Designing a nanobody against a mixed acidic and hydrophobic site on VapC

The chemical problem at this site is that greasy side chains sit right beside carboxylates and amides. A binder has to cover the hydrophobic surface without stranding the polar groups, which need new partners once they lose their water. The target is the ribonuclease VapC from Cyanobacteriota, and the binder is a 116-residue nanobody. All structures and binding effects here are computed, and none has been measured.

Target sequence: MLVADTNVLIELFQPTANAEAVQAVWASDQDWHLPGLWIPEFRHILLKYLRSGAILLDEALAILADANAQFAHRTISVNTCECLAIAHRHGFSSYVAEFVLLARQLGCPLLTFDRKLLQLFPDVALKPGS

Starting nanobody: QVQLVESGGGLVQPRGSLRLSCAASGFTFSVYNISWYRQAPGKEREMVSTIRNFNGRTNYSDSVKGRFTISRDNAKNTVYLHMNSLKPEDTAVYYCNAPGGKDLPWGQGTQVTVSS

Folding the sequences together gives this model.
Amino acid sequence: MLVADTNVLIELFQPTANAEAVQAVWASDQDWHLPGLWIPEFRHILLKYLRSGAILLDEALAILADANAQFAHRTISVNTCECLAIAHRHGFSSYVAEFVLLARQLGCPLLTFDRKLLQLFPDVALKPGS
Amino acid sequence: QVQLVESGGGLVQPRGSLRLSCAASGFTFSVYNISWYRQAPGKEREMVSTIRNFNGRTNYSDSVKGRFTISRDNAKNTVYLHMNSLKPEDTAVYYCNAPGGKDLPWGQGTQVTVSS
């Protein structure tokens, strides 16, 4: 069981050089959970691919449908007050706090490529392939 | 050595059929989205079809939709392009690649020639 950052989740659908490390985790553990923030973040990443011409609109809509089918029921709420408190304490956005707090609430790793999260939250943050 | 090898091309009559193969070695083919491309003489290389790693979803260019079928065999590290109802305008060198993924060199391609 783990929490996936959106920058890890996207590698299942739009593989980059990071895809092999992410796929190795997916092959060993498909019990991934996410805070509700993943939906608008994932959608925005797809919009960037659309704007660059890397994918077409019907392709992006199909990817979003596939991601929703796989992960919408894996979406878990976190305490909003605690998100604000941790974001204030560490000086980063409350969006990032949702991923960290969910991982702590579930007692499992947070898979992320975010270097700052890996440094600030070594108790939960884990880089794919490490 | 990372390698892509296209095969199965040839000379065919109009309305004929061919099956192209793309075999990969030196990397994990199954984690990437794989596309077939083609390049006719004097033209730019164009995407023909894509098969996605997640759930095997497929996409086709309008020029080949309904005539071509892409498929994947992950156990053999191979992607196929089944081409039916071939037309003279399908004459090209066909390539496979994983755009946006691993930085893969292009293969030599496989020539498809549909007689006029």

Numbering runs sequentially along each chain, with no antibody scheme applied. At the start, the binder's CDR1 lies against target P15, E20 and Q23, its CDR2 reaches from target L12 and F13 across to E59, D66 and Q70, and K102 in its CDR3 pairs with target E20. Each round makes one or more swaps in the binder and compares the result with the current lead, the best design so far.

Round 1. The swaps are N55H and N59I, both in CDR2. Binding-wise, this variant is predicted to be severely impaired. In the starting design, N55 hydrogen bonds to target D66, and binder N59 rests against target E59. The variant cannot be placed reliably on the target, so there are no new contacts to read. Removing small polar amides beside acidic residues may be costly, but neither swap can be blamed individually. Both are dropped.

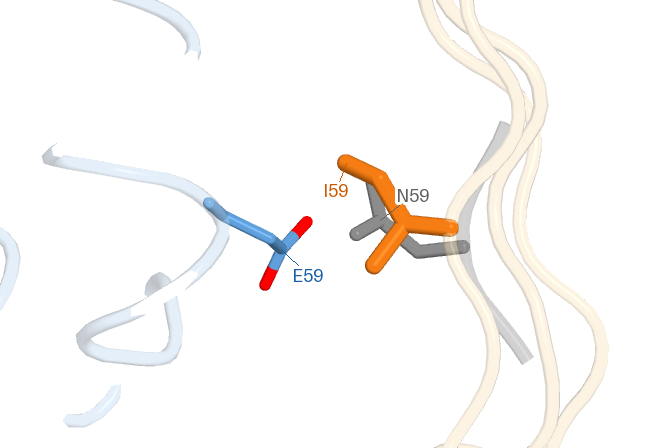
Binder swap N59I beside target E59, with the old side chain in gray, the new one in orange and target residues in blue. These views use one predicted model apiece and draw its polar contacts as dashes; the text follows the consensus of the predictions, so the two can differ.

Round 2. For the binder in complex with the target, F54L with N59T, both in CDR2, is predicted to reduce affinity. F54 spans target F13, D66 and Q70, whereas the smaller leucine reaches only F13. T59 still meets target E59. Elsewhere, binder D103 picks up target T16 and the A17 backbone, but the hydrogen bonds from binder Y32 to target E20 and from binder N53 to the target L12 backbone disappear. Reduced coverage at 54 is a plausible cause, though the pair is not separated. The starting design stays.

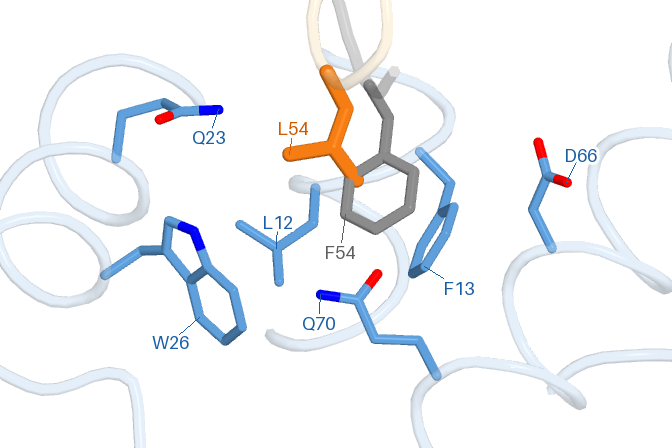
Binder swap F54L among target L12, F13, Q23, W26, D66 and Q70.

Round 3. V31Q, when placed in CDR1 of the current lead, shifts predicted binding unfavorably. Valine sits against target E20 and Q23, while glutamine keeps only a hydrogen bond from its backbone to Q23. The whole pose moves. Binder R52 gains a salt bridge to target D66 but loses its hydrogen bonds to target F13 and Q14, and binder Y32 loses its bond to target E20. The longer polar side chain seems to fit less well than compact valine, and it is not kept.

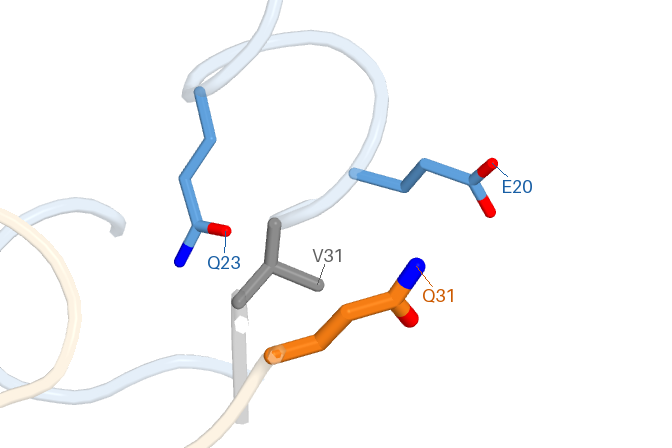
Binder swap V31Q with target E20 and Q23.

Round 4. F29V, in CDR1, is predicted to be favorable for binding. Neither phenylalanine nor valine has a steady contact with the target here, and the one gain is that binder N53 now leans on target P15. This position commonly tucks into a nanobody's own core, so a smaller residue might let the loops settle differently, but the contacts do not establish that. The F29V design becomes the current lead.

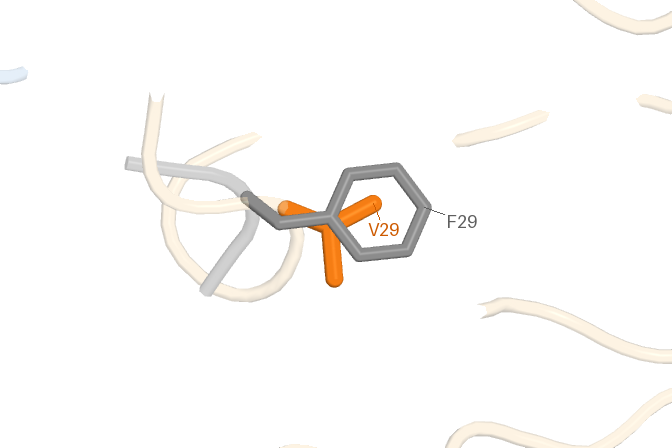
Binder swap F29V, with no target residue close enough to draw.

Round 5. When N53G in CDR2 and K102E in CDR3 are modeled together, the complex is stabilized. N53 gives up target P15 and its hydrogen bond to the target L12 backbone, and K102 gives up its salt bridge to target E20. Neither replacement makes a steady contact. Instead the pose shifts, so that binder S35 hydrogen bonds to target E59 and framework residue Y37 meets target L56. Binder V31 trades side-chain packing at target A19 and Q23 for a backbone hydrogen bond to Q23, and binder Y32 loses its bond to E20. The benefit probably comes from the new seating, though which swap produces it is unknown. Both are carried forward.

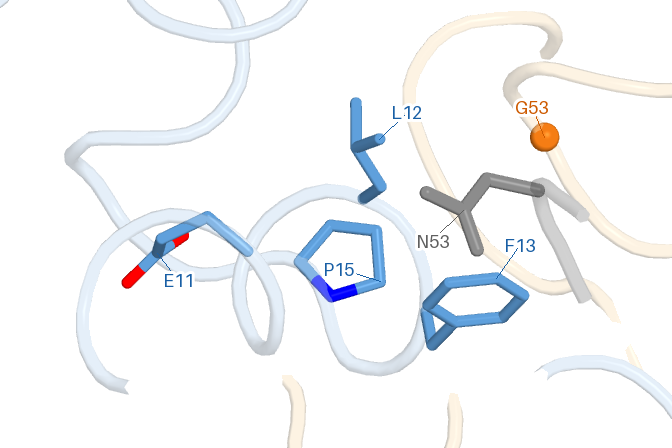
Binder swap N53G near target E11, L12, F13 and P15.

Round 6. Next come V31S and Y32L in CDR1. Binding-wise, the variant is predicted to be heavily impaired. Serine keeps the backbone hydrogen bond to target Q23 but loses valine's contact with target E20, and leucine touches target P15 as tyrosine does. Further away, binder M47 loses target D58, binder F54 loses target Q23, and binder N55 loses its hydrogen bond to target Q70. Shrinking both side chains may loosen the fit well beyond this loop. Neither swap is kept.

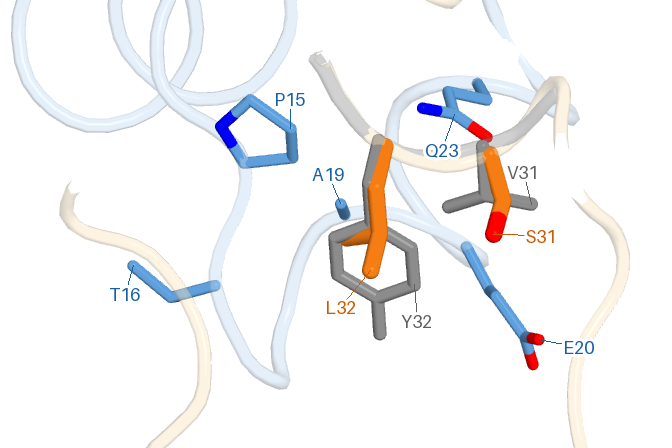
Binder swaps V31S and Y32L facing target P15, T16, A19, E20 and Q23.

Round 7. For the binder in complex with the target, R57A in CDR2 is predicted to be about affinity-neutral. Arginine lies along target D66 and forms a salt bridge with it, while alanine only grazes it. A backbone hydrogen bond between binder G100 and target A54 also goes. In this pose binder R52 pairs with D66 too, which may make a second arginine dispensable. With no gain, the current lead keeps R57.

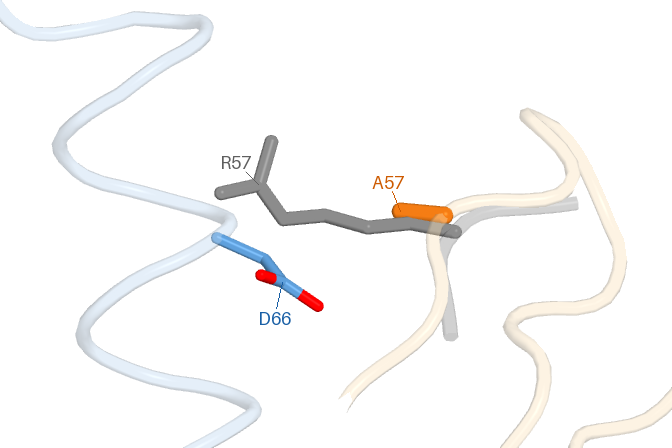
Binder swap R57A beside target D66.

Round 8. Y32F in CDR1 and R52Q in CDR2, when placed in the current lead, shift predicted binding sharply for the worse. Phenylalanine keeps the contact with target P15. R52 lies across target F13 and I63 and ends in a salt bridge to target D66, whereas glutamine offers only a hydrogen bond to D66. The bond from binder N55 to target Q70 is lost as well. Arginine's long aliphatic stem and charged tip suit this mixed surface, so its removal is the likelier cause, but the missing tyrosine hydroxyl could contribute. The pair is dropped.

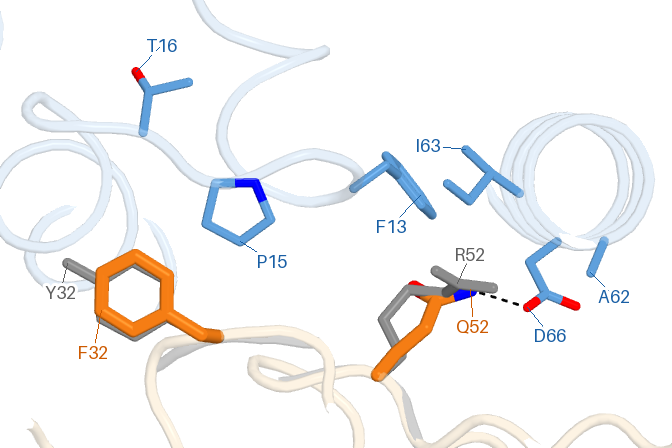
Binder swaps R52Q and Y32F with target F13, P15, T16, A62, I63 and D66.

Round 9. Y32D, alone in CDR1, is predicted to be strongly unfavorable for binding. The tyrosine ring rests on target P15, and with aspartate no dependable binding arrangement emerges. Aromatic rings stack well on proline, while a short carboxylate covers little of it and brings negative charge to an already acidic target. Either effect could explain the result. Y32 stays.

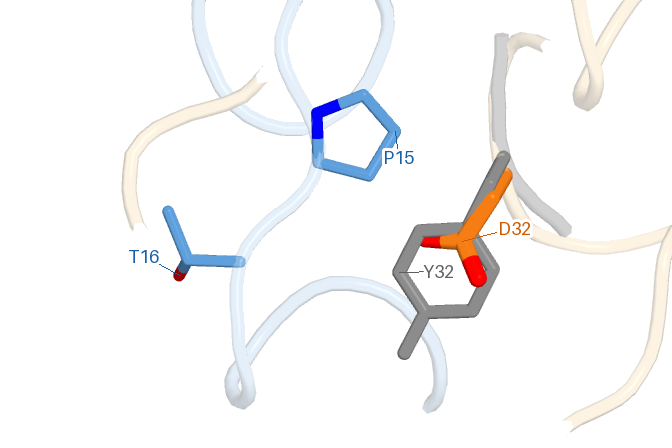
Binder swap Y32D next to target P15 and T16.

Round 10. When N33P in CDR1 and P99R in CDR3 are modeled, the complex is greatly destabilized. N33 hydrogen bonds to the target F13 backbone, which a proline side chain cannot do, and P33 simply touches target P15. R99 gains a salt bridge to target E59 but lacks the hydrogen bond from P99's backbone to target Q14. Binder S35, Y37 and R52 also lose their contacts with target E59, L56 and F13, respectively. The new charge pair apparently cannot pay for so much disruption, and both swaps are discarded.

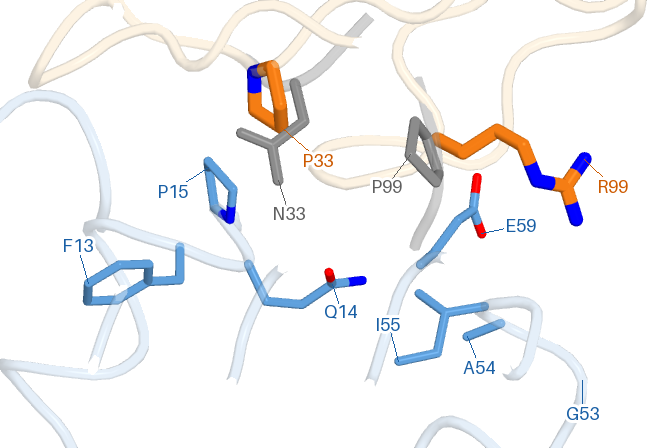
Binder swaps P99R and N33P with target F13, Q14, P15, G53, A54, I55 and E59.

Round 11. This round tries V31H in CDR1. Binding-wise, the variant is predicted to be badly impaired. Locally it looks attractive, since histidine hydrogen bonds to target E20 and lies against both E20 and Q23, though valine's backbone bond to Q23 is gone. But the pose shifts, binder S35 and Y37 lose their hydrogen bonds to target E59, and Y37 comes off target L56. As with glutamine, a larger residue here seems to reseat the whole binder. V31 remains.

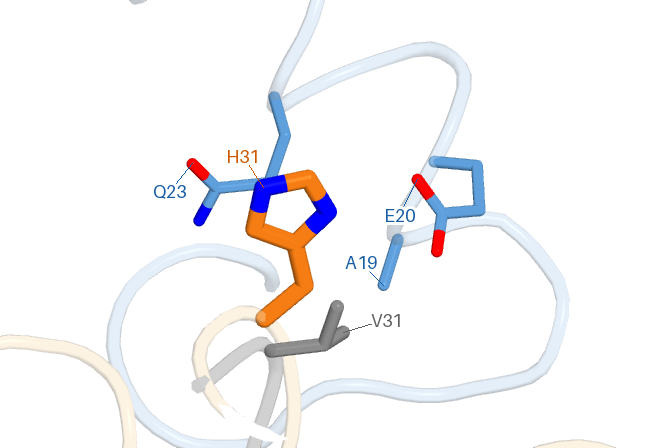
Binder swap V31H with target A19, E20 and Q23.

Round 12. For the binder in complex with the target, Y32P in CDR1 with F54E in CDR2 is predicted to reduce affinity drastically. In the current lead, Y32 covers target P15, and F54 nestles among target L12, F13, Q23, W26 and Q70. The variant has no trustworthy pose. Glutamate would put a charge in a largely hydrophobic pocket, and proline removes an aromatic ring while constraining the loop, so either might be enough. Neither goes forward.

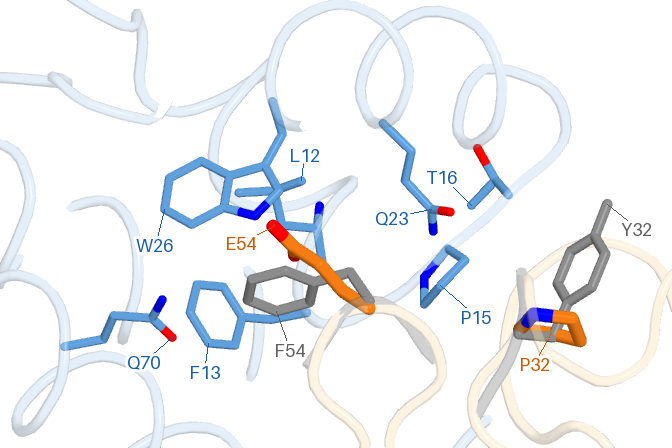
Binder swaps F54E and Y32P laid onto the earlier design's pose, with target L12, F13, P15, T16, Q23, W26 and Q70.

Round 13. G101V, when placed in CDR3 of the current lead, shifts predicted binding favorably. Glycine only brushes target Q14, and valine has no steady contact at all. Its neighbors change instead: binder Y32 adds target T16, binder P99 moves from target E59 to I55, and binder G100 loses its backbone hydrogen bond to target A54. Valine allows fewer backbone conformations than glycine and may hold the loop in a more useful shape, though the contacts alone do not settle it. This variant is the new current lead.

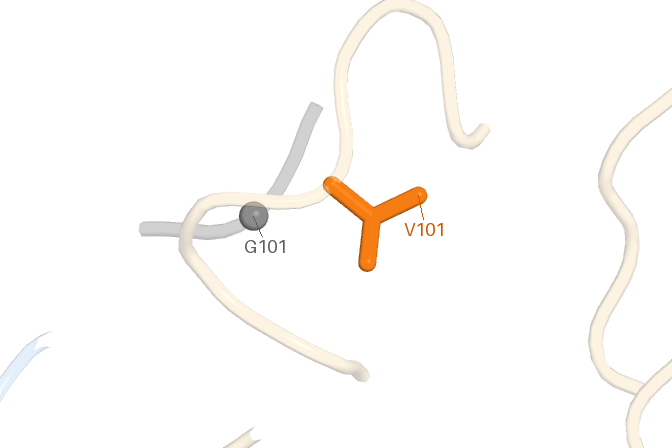
Binder swap G101V, with no target residue near enough to be shown.

Round 14. G100L, also in CDR3, is predicted to be roughly neutral for binding. Glycine skims target Q14, P15 and T16, while leucine settles against target Q14, T16, Y49 and A54. However, binder Y32 loses target T16. The added packing may be offset by that loss or by giving up glycine's backbone freedom. G100 is retained.

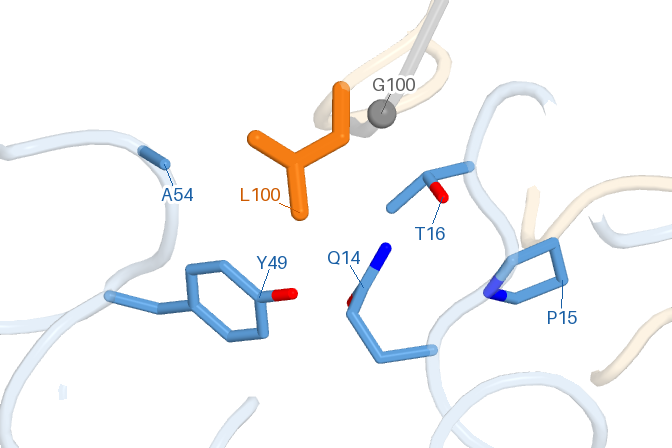
Binder swap G100L among target Q14, P15, T16, Y49 and A54.

Round 15. When F54Y in CDR2 and P99H in CDR3 are modeled, the complex is strongly destabilized. Tyrosine keeps phenylalanine's contacts with target L12, F13, Q23 and W26 and hydrogen bonds to target Q70. Histidine keeps target I55, adds target A54 with a hydrogen bond to its backbone, and loses proline's backbone bond to target Q14. These contacts do not explain so large a drop. Burying a hydroxyl or losing proline's rigidity could be responsible, and the pair is dropped.

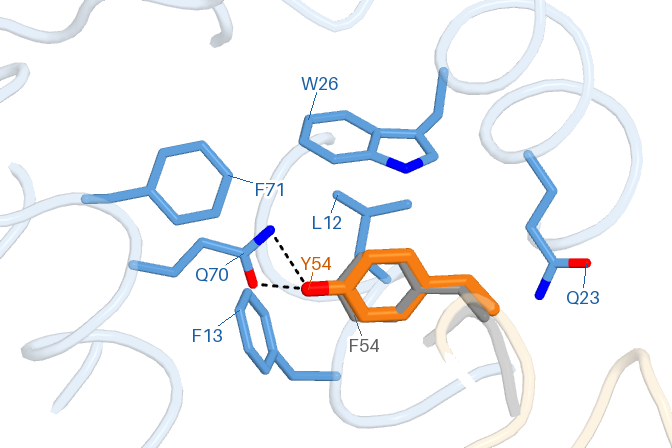
Binder swap F54Y among target L12, F13, Q23, W26, Q70 and F71.

The best design overall is the one from round 13, carrying F29V, N53G, G101V and K102E. It is predicted to bind far better than the start, and its modeled interface is confident. None of the four new side chains touches the target steadily, so they probably act through loop shape and seating.

Final nanobody: QVQLVESGGGLVQPRGSLRLSCAASGFTVSVYNISWYRQAPGKEREMVSTIRGFNGRTNYSDSVKGRFTISRDNAKNTVYLHMNSLKPEDTAVYYCNAPGVEDLPWGQGTQVTVSS

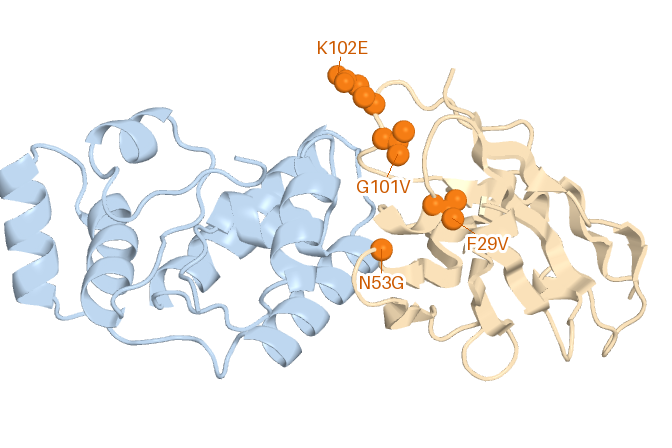
The final complex, with the target in pale blue, the binder in pale orange and the side chains that differ from the start as orange spheres.

For this target, the predictions favor a binder with a compact valine at 31 beside target E20 and Q23, and tyrosine at 32 over target P15 and T16. They also favor keeping phenylalanine at 54 in the pocket of target L12, F13 and W26, arginine at 52 reaching across target F13 and I63 to D66, and proline at 99 against target Q14 and I55, although those three were only changed in pairs. The polar groups find neutral partners: binder N33 for the target F13 backbone, S35 and Y37 for target E59, N55 for target Q70, and N59 for target D66. Binder Y37 and M47 extend the interface onto target L56 and D58, while positions 57 and 100 look more forgiving.

The predictions argue against larger polar residues at 31, acidic residues at 32 and probably 54, and any swap that buys a local hydrogen bond or salt bridge while pulling the binder off target L56 and E59.